# Mutating a nanobody against an ArnR1-like winged helix domain

The chemical problem at this site was to satisfy three kinds of surface at once. The target, an ArnR1-like winged helix-turn-helix protein from a Thorarchaeota archaeon, presented a small hydrophobic patch, a strand edge with backbone groups available for hydrogen bonding, and a rim of mixed charges that would be costly to bury unpaired.

Target sequence: MSRKKVYRSKMRILADMMRAVQEAGVEGAGPTKILYAANLSHDRLTQYLEELLEKELITILDSNCSNKTYLLTDKGREFLREFVKVERFSEAFGIEI

Starting nanobody: QVQLQESGGGLVQAGGSLRLSCAASGSTGSPLAMGWYRQAPGKEREQVAGIFGYTSTSYADSVKGRFTISRDNDTVYLQMNSLKPEDTAVYYCAAVQESPLRKRVYKLYWGQGTQVTVSS

Predicted complex (target, then binder):
Amino acid sequence: MSRKKVYRSKMRILADMMRAVQEAGVEGAGPTKILYAANLSHDRLTQYLEELLEKELITILDSNCSNKTYLLTDKGREFLREFVKVERFSEAFGIEI
Amino acid sequence: QVQLQESGGGLVQAGGSLRLSCAASGSTGSPLAMGWYRQAPGKEREQVAGIFGYTSTSYADSVKGRFTISRDNDTVYLQMNSLKPEDTAVYYCAAVQESPLRKRVYKLYWGQGTQVTVSS
């Protein structure tokens, strides 16, 4: 039985990153946590973090410990809520997104 | 500068209730997130509850079903029911607010803490 290759859309990848950020709570998620949770290369992580920041779906939390983490904005939380609805709708028809 | 002022702490018997409140002042905008942390003697500070925006809440497992976080503008509340001696700690308010020094960069601000003591 051959393994099915799963290719994630850009939208799915961005949602996975944002989900990792959401799960980290009020202190935010660091880049390493996002990298592993969303299964990304470092180049892809950098590219998509920059896009999420530009689109204002995430923002930077600059801690007193000089470590930067990321948090969802209100817009980012809305994006995830809508993505989940689309995901459920698609699954009801046997279509994965 | 953002300043956080907690109130509502005190001494209560086990099984009792307390309501903490924390107002953010000196704000340059609405906090992105607010939360409550606690620290018992000899332990590390731990998150008790968080609220993103006004409706996205999260809770530590040890307080689920007993504590409720809520928010009205720049004031966050923690309703604590069915209190246990292990809830004894200093409770700290936290708020995530945009830095006055750098646009689109947020910082986590802390209150001075309020003591909650639950007697058995």

Every structure and binding verdict here came from computation rather than experiment. Numbering is sequential along each chain, not by an antibody scheme. Mutations were always in the binder, and the parent sequence means the best design up to that point.

## L32I and G50P

Leu32 in CDR1 rested on target Leu71, and Gly50 in CDR2 grazed Val26. The pair likely made the binder neither tighter nor looser, so the parent sequence stayed. Ile32 touched Leu71 only lightly, while framework Gln47 gained a hydrogen bond to the target's Val26 backbone, perhaps an even trade.

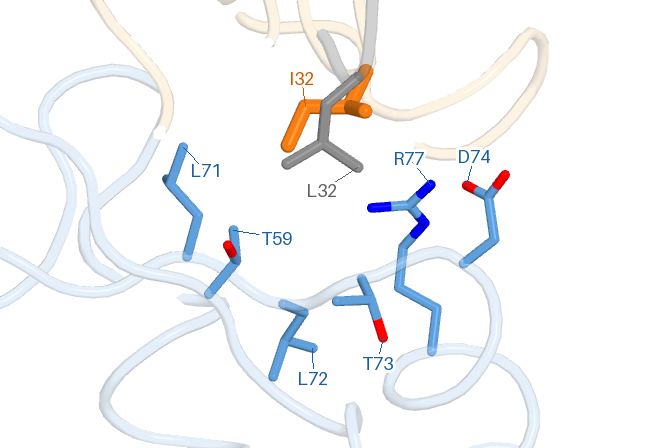
L32I near target Thr59, Leu71 and Arg77, with the old side chain gray, the new one orange and target residues blue. Only one of the repeated predictions is pictured each time, with dashes for its possible hydrogen bonds; the description keeps to bonds found in a majority of the models.

## F52Y and V96M

Phe52 in CDR2 lay against target Gly25, Val26, Leu71 and Arg77, and Val96 in CDR3 against Leu71. This mutant looked like a far worse binder in the model and was dropped. No reliable pose emerged. The added hydroxyl or the longer methionine may have crowded the hydrophobic patch.

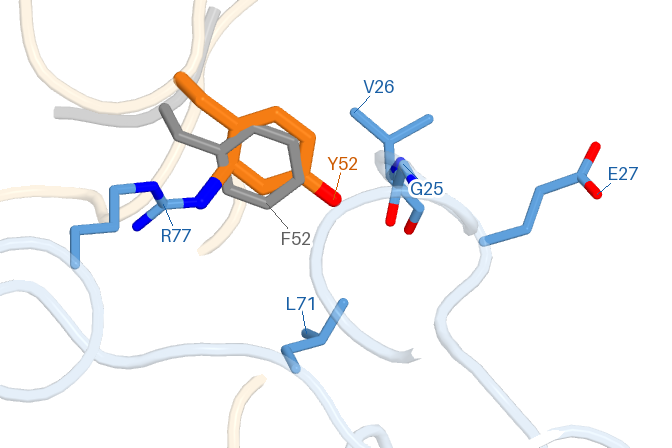
F52Y beside target Gly25, Val26, Leu71 and Arg77.

## S58Q and Y106A

Ser58 in CDR2 had no steady partner. Tyr106 in CDR3 covered target Thr59 and Leu61, its backbone pairing with Ile60 and Asp62. As modeled, the mutations appeared to enhance binding greatly, and both entered the parent sequence.

Ala106 kept the strand pairing, which needs no aromatic ring. Gln58 reached the backbone of target Gln22, and framework Tyr37 and Gln47 hydrogen-bonded to the backbones of Glu27 and Val26. This polar network plausibly outweighed the lost packing, though neither mutation could be credited alone.

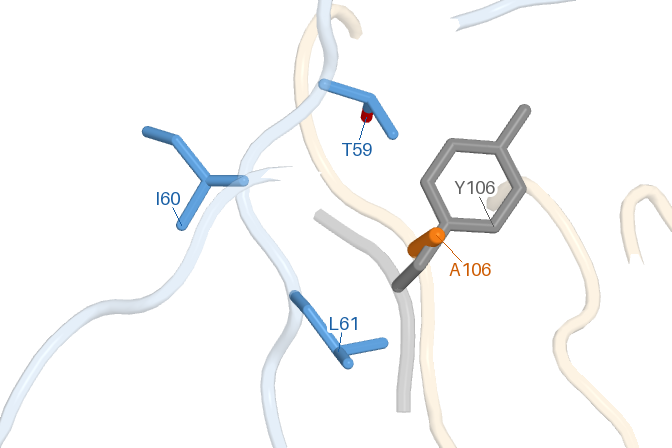
Y106A beside target Thr59, Ile60 and Leu61.

## L32V, G35L, G53D and A106V

Leu32 contacted target Leu71 and Thr73, Gly35 (CDR1) and Gly53 (CDR2) skimmed Val26 and Arg77 respectively, and Ala106 paired with the strand. The model suggested far lower affinity, and the mutant was discarded. It had no convincing pose, possibly because the glycine positions lacked room for side chains.

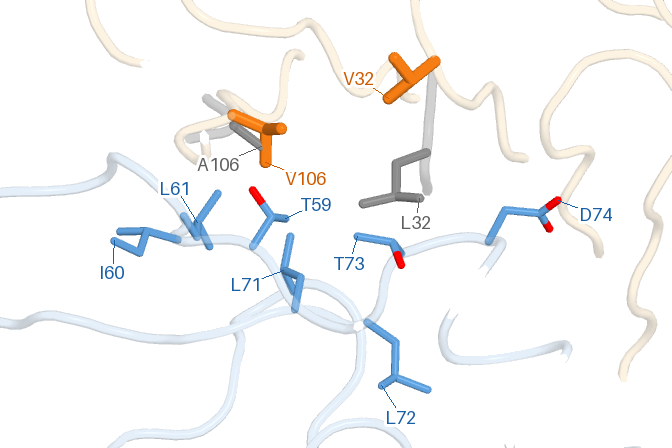
A106V and L32V near target Thr59, Ile60, Leu61, Leu71 and Thr73.

## G53S and L108Y

Gly53 sat at the edge of target Arg77, and Leu108 in CDR3 nestled against Leu61 and Ser63. These mutations left a much weaker predicted binder and were not kept. Ser53 found no partner. Tyr108 hydrogen-bonded to the target's Val26 backbone but left Ser63, and binder Tyr37 lost its bond to Glu27, suggesting that the ring disturbed its neighbors.

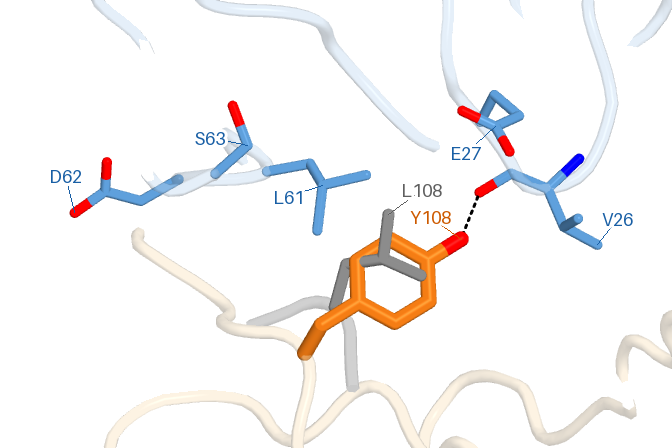
L108Y among target Val26, Glu27, Leu61 and Ser63.

## S56D, V96A and E98R

Ser56 in CDR2 had no lasting contact, Val96 leaned on target Leu61 and Leu71, and Glu98 in CDR3 brushed Thr73. Binding rose, per the model, and this mutant became the parent sequence.

Binder Asp56 formed salt bridges with target Arg77 and Arg81, and binder Lys103 with target Glu56. Ala96 and Arg98 made only light contact, and Leu32 loosened its hold. Placing a carboxylate beside two arginines was the likeliest benefit, although it was not tested alone.

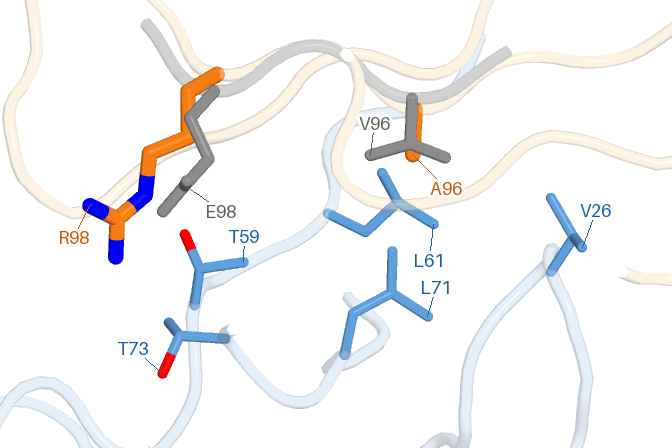
V96A and E98R near target Thr59, Leu61, Leu71 and Thr73.

## A33N, R104A and L108E

Ala33 in CDR1 pressed on target Val26. Arg104 in CDR3 formed salt bridges with Glu50 and Glu54, and Leu108 contacted Glu27, Leu61 and Ser63, with a backbone bond to Asp62. The mutations likely made a far looser binder and were rejected. The pose shifted, those bridges vanished, and Glu108 held only Leu61. An acid between target Glu27 and Asp62 was probably unwelcome.

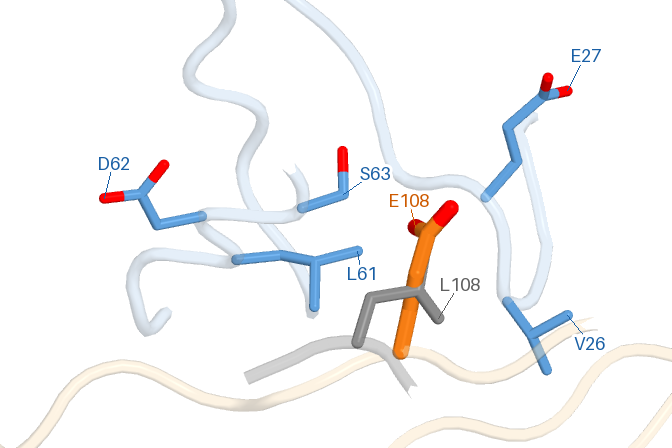
L108E near target Glu27, Leu61, Asp62 and Ser63.

## A33S, R104H and K107P

Ala33 met target Val26, Arg104 bridged the two glutamates, and Lys107 in CDR3 grazed Leu61 and Asp62. The mutant looked far worse in the prediction and was set aside. His104 traded the bridges for contact with target Leu53, Ser33 eased off Val26, and binder Gln47 lost its hydrogen bond. Proline may also have strained the strand-pairing segment.

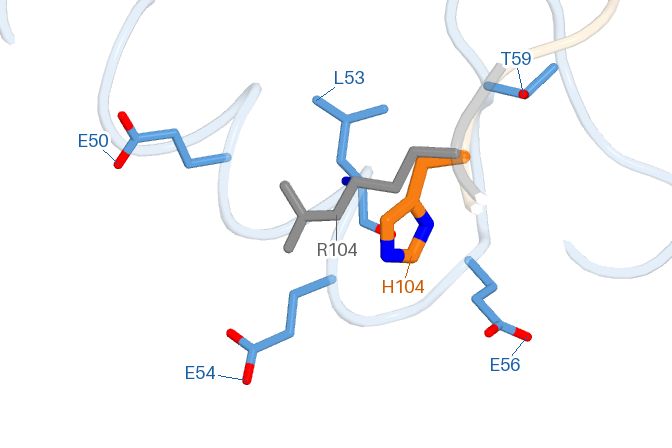
R104H near target Glu50, Leu53, Glu54 and Thr59.

## G53R, A94N, K107G and L108I

Gly53, Ala94 (CDR3) and Lys107 lay lightly against target Arg77, Val26 and the strand, respectively, while Leu108 sat firmly on Glu27, Leu61 and Ser63. The modeled set appeared to impair binding severely, so the parent sequence stood. Arg53 gained a salt bridge with target Asp74, but Ile108 lost Ser63 and the Asp62 backbone bond. Beta-branching or a flexible Gly107 may have unsettled CDR3.

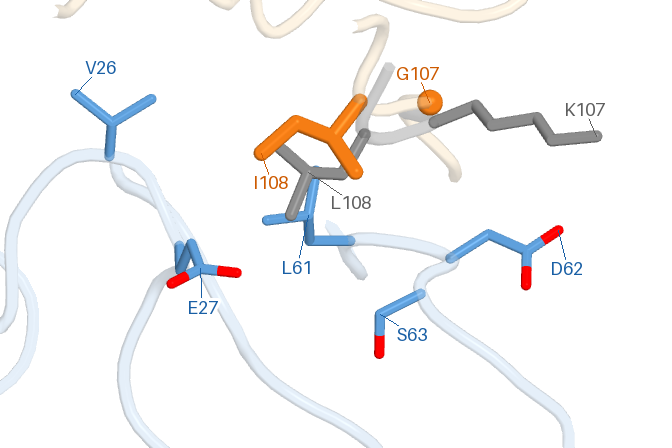
L108I and K107G near target Glu27, Leu61, Asp62 and Ser63.

## Y54F, R104Y, V105T and A106D

Tyr54 in CDR2 had no steady contact, Arg104 bridged target Glu50 and Glu54, Val105 skimmed the strand, and Ala106 paired with it. The model suggested lower affinity, and nothing was carried forward. Backbone pairing survived, but Tyr104 formed no replacement side-chain contacts. Asp106 lay on target Thr59, where partly burying a charge could have been costly.

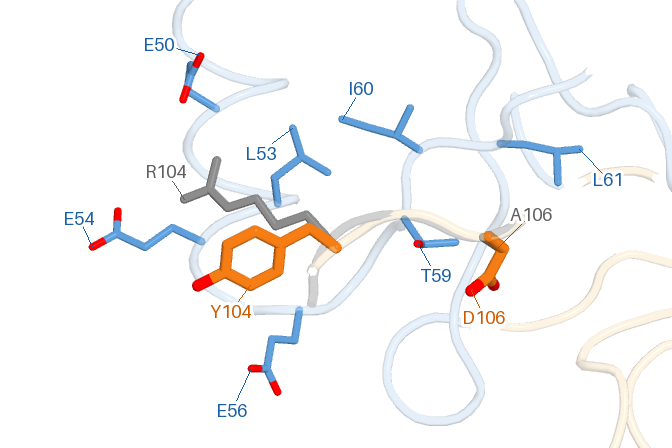
R104Y and A106D near target Glu50, Glu54, Thr59 and Ile60.

## Q58N and A106Y

Gln58 hydrogen-bonded to the backbone of target Gln22, and Ala106 to those of Ile60 and Asp62. The pair left a weaker binder in the model and was dropped. Asn58, one methylene shorter, apparently could not reach far enough to keep its bond. Tyr106 regained target Thr59, but binder Arg104 lost its backbone bond to Ile60.

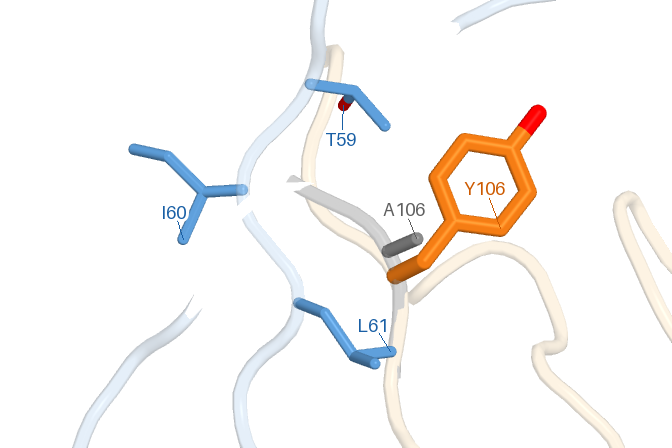
A106Y beside target Thr59, Ile60 and Leu61.

## R104G, A106Y and K107Y

Arg104 held target Glu50 and Glu54, Ala106 paired with the strand, and Lys107 just reached Leu61 and Asp62. Binding held steady, per the model, and the parent sequence was retained. Gly104 kept only a backbone bond to target Thr59, while Tyr106 and Tyr107 settled on Thr59 and Asp62. Their packing may have offset the lost salt bridges.

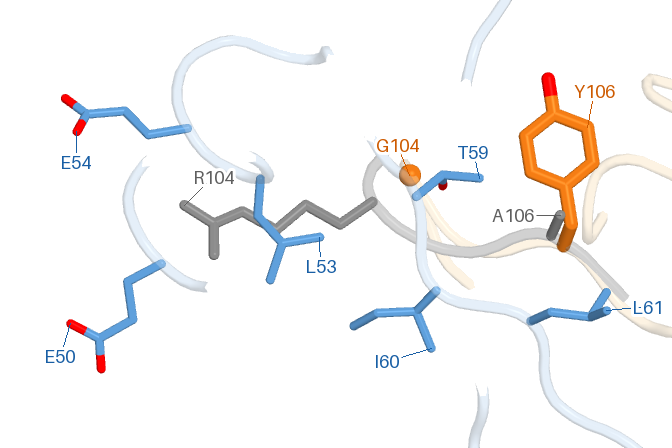
A106Y and R104G near target Glu50, Glu54, Thr59 and Leu61.

## A33L and L108M

Ala33 rested on target Val26, and Leu108 spanned Glu27, Leu61 and Ser63. The mutations likely loosened binding and were not adopted. Leu33 still met Val26, but Met108 gave up Glu27 and the Asp62 backbone bond. Binder Tyr37 and Gln47 also lost their hydrogen bonds, as though the larger side chains had nudged the target loop away.

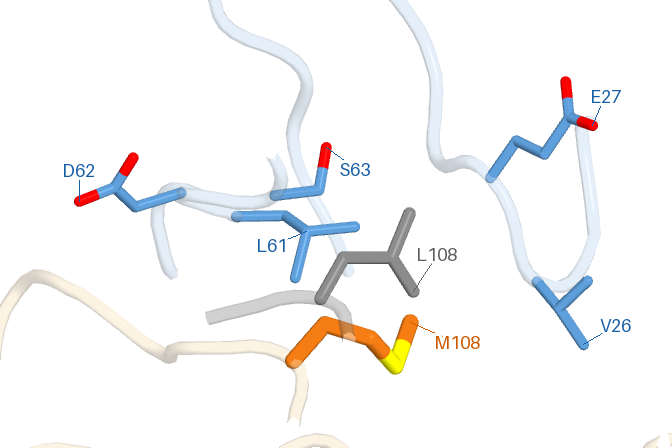
L108M near target Glu27, Leu61, Asp62 and Ser63.

## L32Y, D56Y, Q58T and R98E

Leu32 and Arg98 made glancing contacts around target Thr59 and Thr73, Asp56 bridged Arg77 and Arg81, and Gln58 bonded to Gln22. This mutant looked like a much worse binder computationally and was discarded. Tyr32 found target Thr59 and Thr73, and Tyr56 found Gln22, but Thr58 and Glu98 had no partners. Aromatic packing apparently could not replace the lost salt bridges and hydrogen bonds, including those from Tyr37 and Gln47.

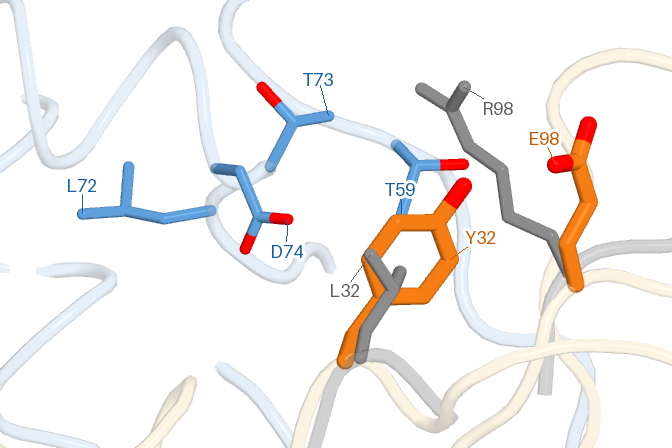
L32Y and R98E near target Thr59, Thr73 and Asp74.

## R104Y and V105Y

Arg104 paired with target Glu50 and Glu54, and Val105 lightly touched Thr59, Ile60 and Asp62. In the model, the two tyrosines appeared to leave binding unaffected, so the parent sequence stayed. Tyr104 kept its backbone bonds and this time lay on target Leu53 and Glu54, while Tyr105 covered Ile60. Packing again seemed able to stand in for the salt bridges.

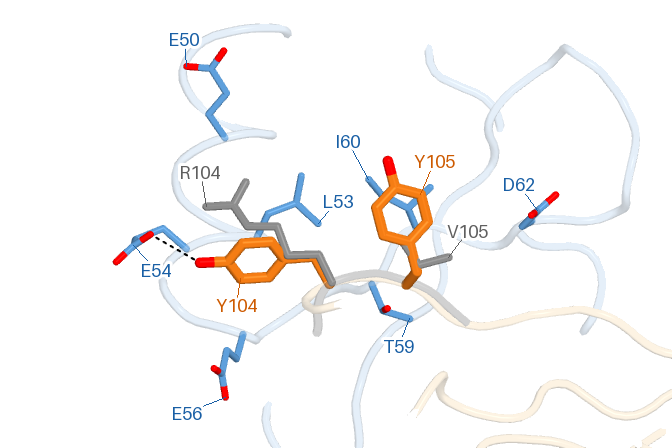
R104Y and V105Y near target Leu53, Glu54 and Ile60.

## A33P, K107R and L108P

Ala33 contacted target Val26, Lys107 skirted the strand, and Leu108 lay across Glu27, Leu61 and Ser63. The model left affinity about where it was, and the mutant was not adopted. Pro33 and Arg107 made only light contacts. Pro108, lacking an amide hydrogen, lost the backbone bond but fitted against target Leu61, Asp62 and Ser63. New bonds from binder Tyr37 to the Ala24 and Val26 backbones may have compensated.

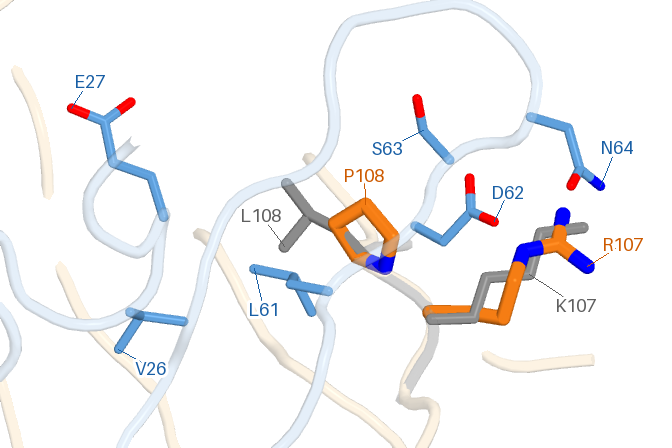
L108P and K107R near target Leu61, Asp62, Ser63 and Asn64.

## Q97I, S99D, L101G and V105T

In CDR3, Gln97, Ser99 and Leu101 had no steady target contact, and Val105 only brushed the strand. The mutations left a stronger predicted binder, which became the parent sequence.

None of the new side chains gained a contact, so the cause was unclear. Binder Arg102 now lay on target Asp62, despite nearing the like-charged Lys68, and binder Asp56 drew closer to Arg77. A change in loop shape was one possibility.

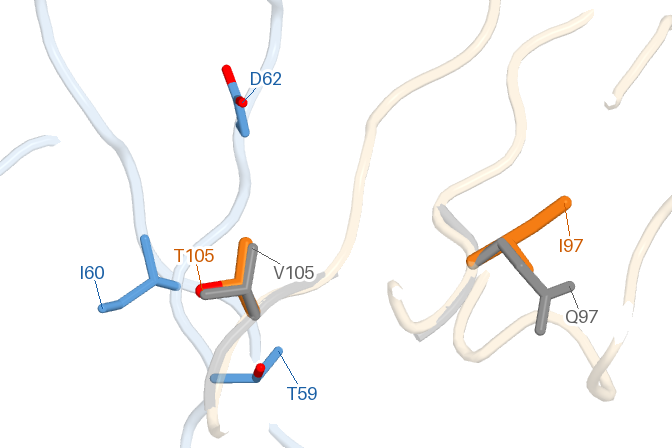
V105T and Q97I with target Thr59, Ile60 and Asp62.

## G53H, R102K, R104T and L108K

Gly53 grazed target Asp74 and Arg77, Arg102 bridged Asp62, Arg104 bridged Glu50, and Leu108 held its place on Glu27, Leu61 and Ser63. Binding dropped sharply, per the model, and the mutant was rejected. His53 hydrogen-bonded to target Asp74 and Lys108 bridged Glu27. These gains apparently could not repay the loss of both arginine bridges, the Ser63 contact and the Asp62 backbone bond.

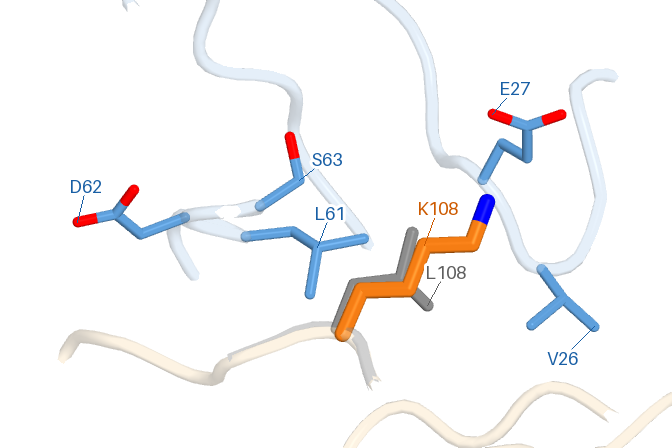
L108K near target Glu27, Leu61, Asp62 and Ser63.

## G35Y and Q58S

Gly35 was just within reach of target Val26, and Gln58 bonded to the Gln22 backbone. The pair likely made a far looser binder and was dropped. Ser58 had no partner. Tyr35 pressed on Val26, but binder Ala33 lost Val26 and Tyr37 lost Glu27, suggesting that the ring wedged the surfaces apart.

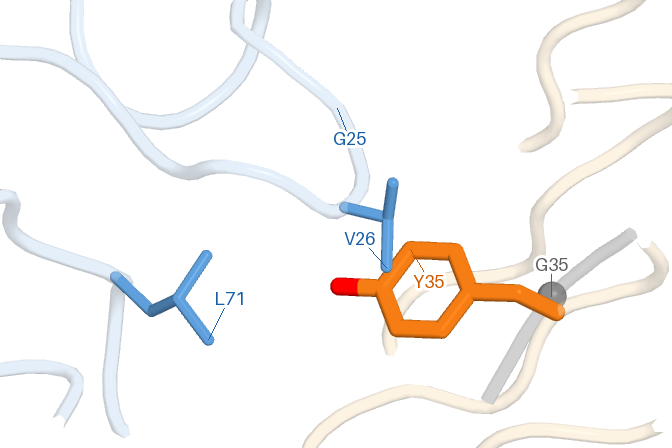
G35Y beside target Gly25, Val26 and Leu71.

## The final design and what this target wanted

The best design carried S56D, S58Q, V96A, Q97I, E98R, S99D, L101G, V105T and Y106A. It was predicted to bind far better than the starting nanobody, with a confidently modeled interface.

Final sequence: QVQLQESGGGLVQAGGSLRLSCAASGSTGSPLAMGWYRQAPGKEREQVAGIFGYTDTQYADSVKGRFTISRDNDTVYLQMNSLKPEDTAVYYCAAAIRDPGRKRTAKLYWGQGTQVTVSS

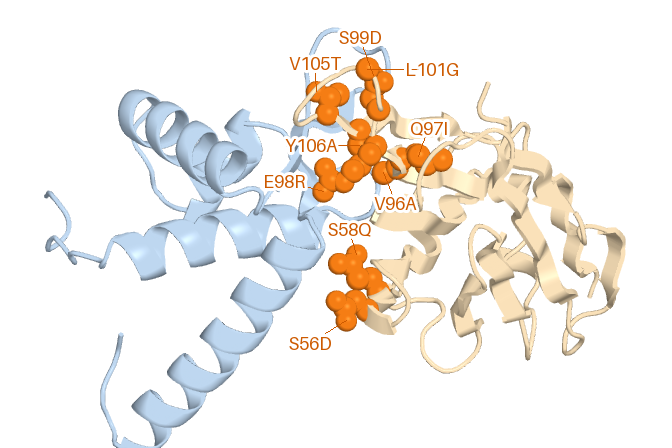
The final complex, with the target pale blue, the binder pale orange and side chains that differ from the start as orange spheres.

The predictions favored a close fit around the target's Val26 and Glu27. Binder Ala33 and Phe52 supplied nonpolar packing, Tyr37 and Gln47 hydrogen-bonded to the loop backbone, and Arg45 and Trp110 met Glu27. In CDR2, they favored an acid at 56 facing target Arg77 and Arg81, and a glutamine at 58, long enough to reach the Gln22 backbone.

Along the target strand from Thr59 to Asp62, the models favored backbone pairing through binder positions 104, 106 and 108. Alanine sufficed at 106, and Arg102 added a salt bridge to Asp62. Arg104 suited the nearby glutamates, though it was replaceable in mutants that added aromatic packing. Position 108 did best with leucine against target Leu61 and Ser63, and only a proline mutant kept pace.

The mutations to avoid, by these predictions, were side chains at binder Gly35 or Gly53, shorter residues at 58, and charged or aromatic residues at 108. Each came with other mutations, so these were trends rather than isolated effects. A new contact seldom paid when it came at the expense of the backbone hydrogen bonds.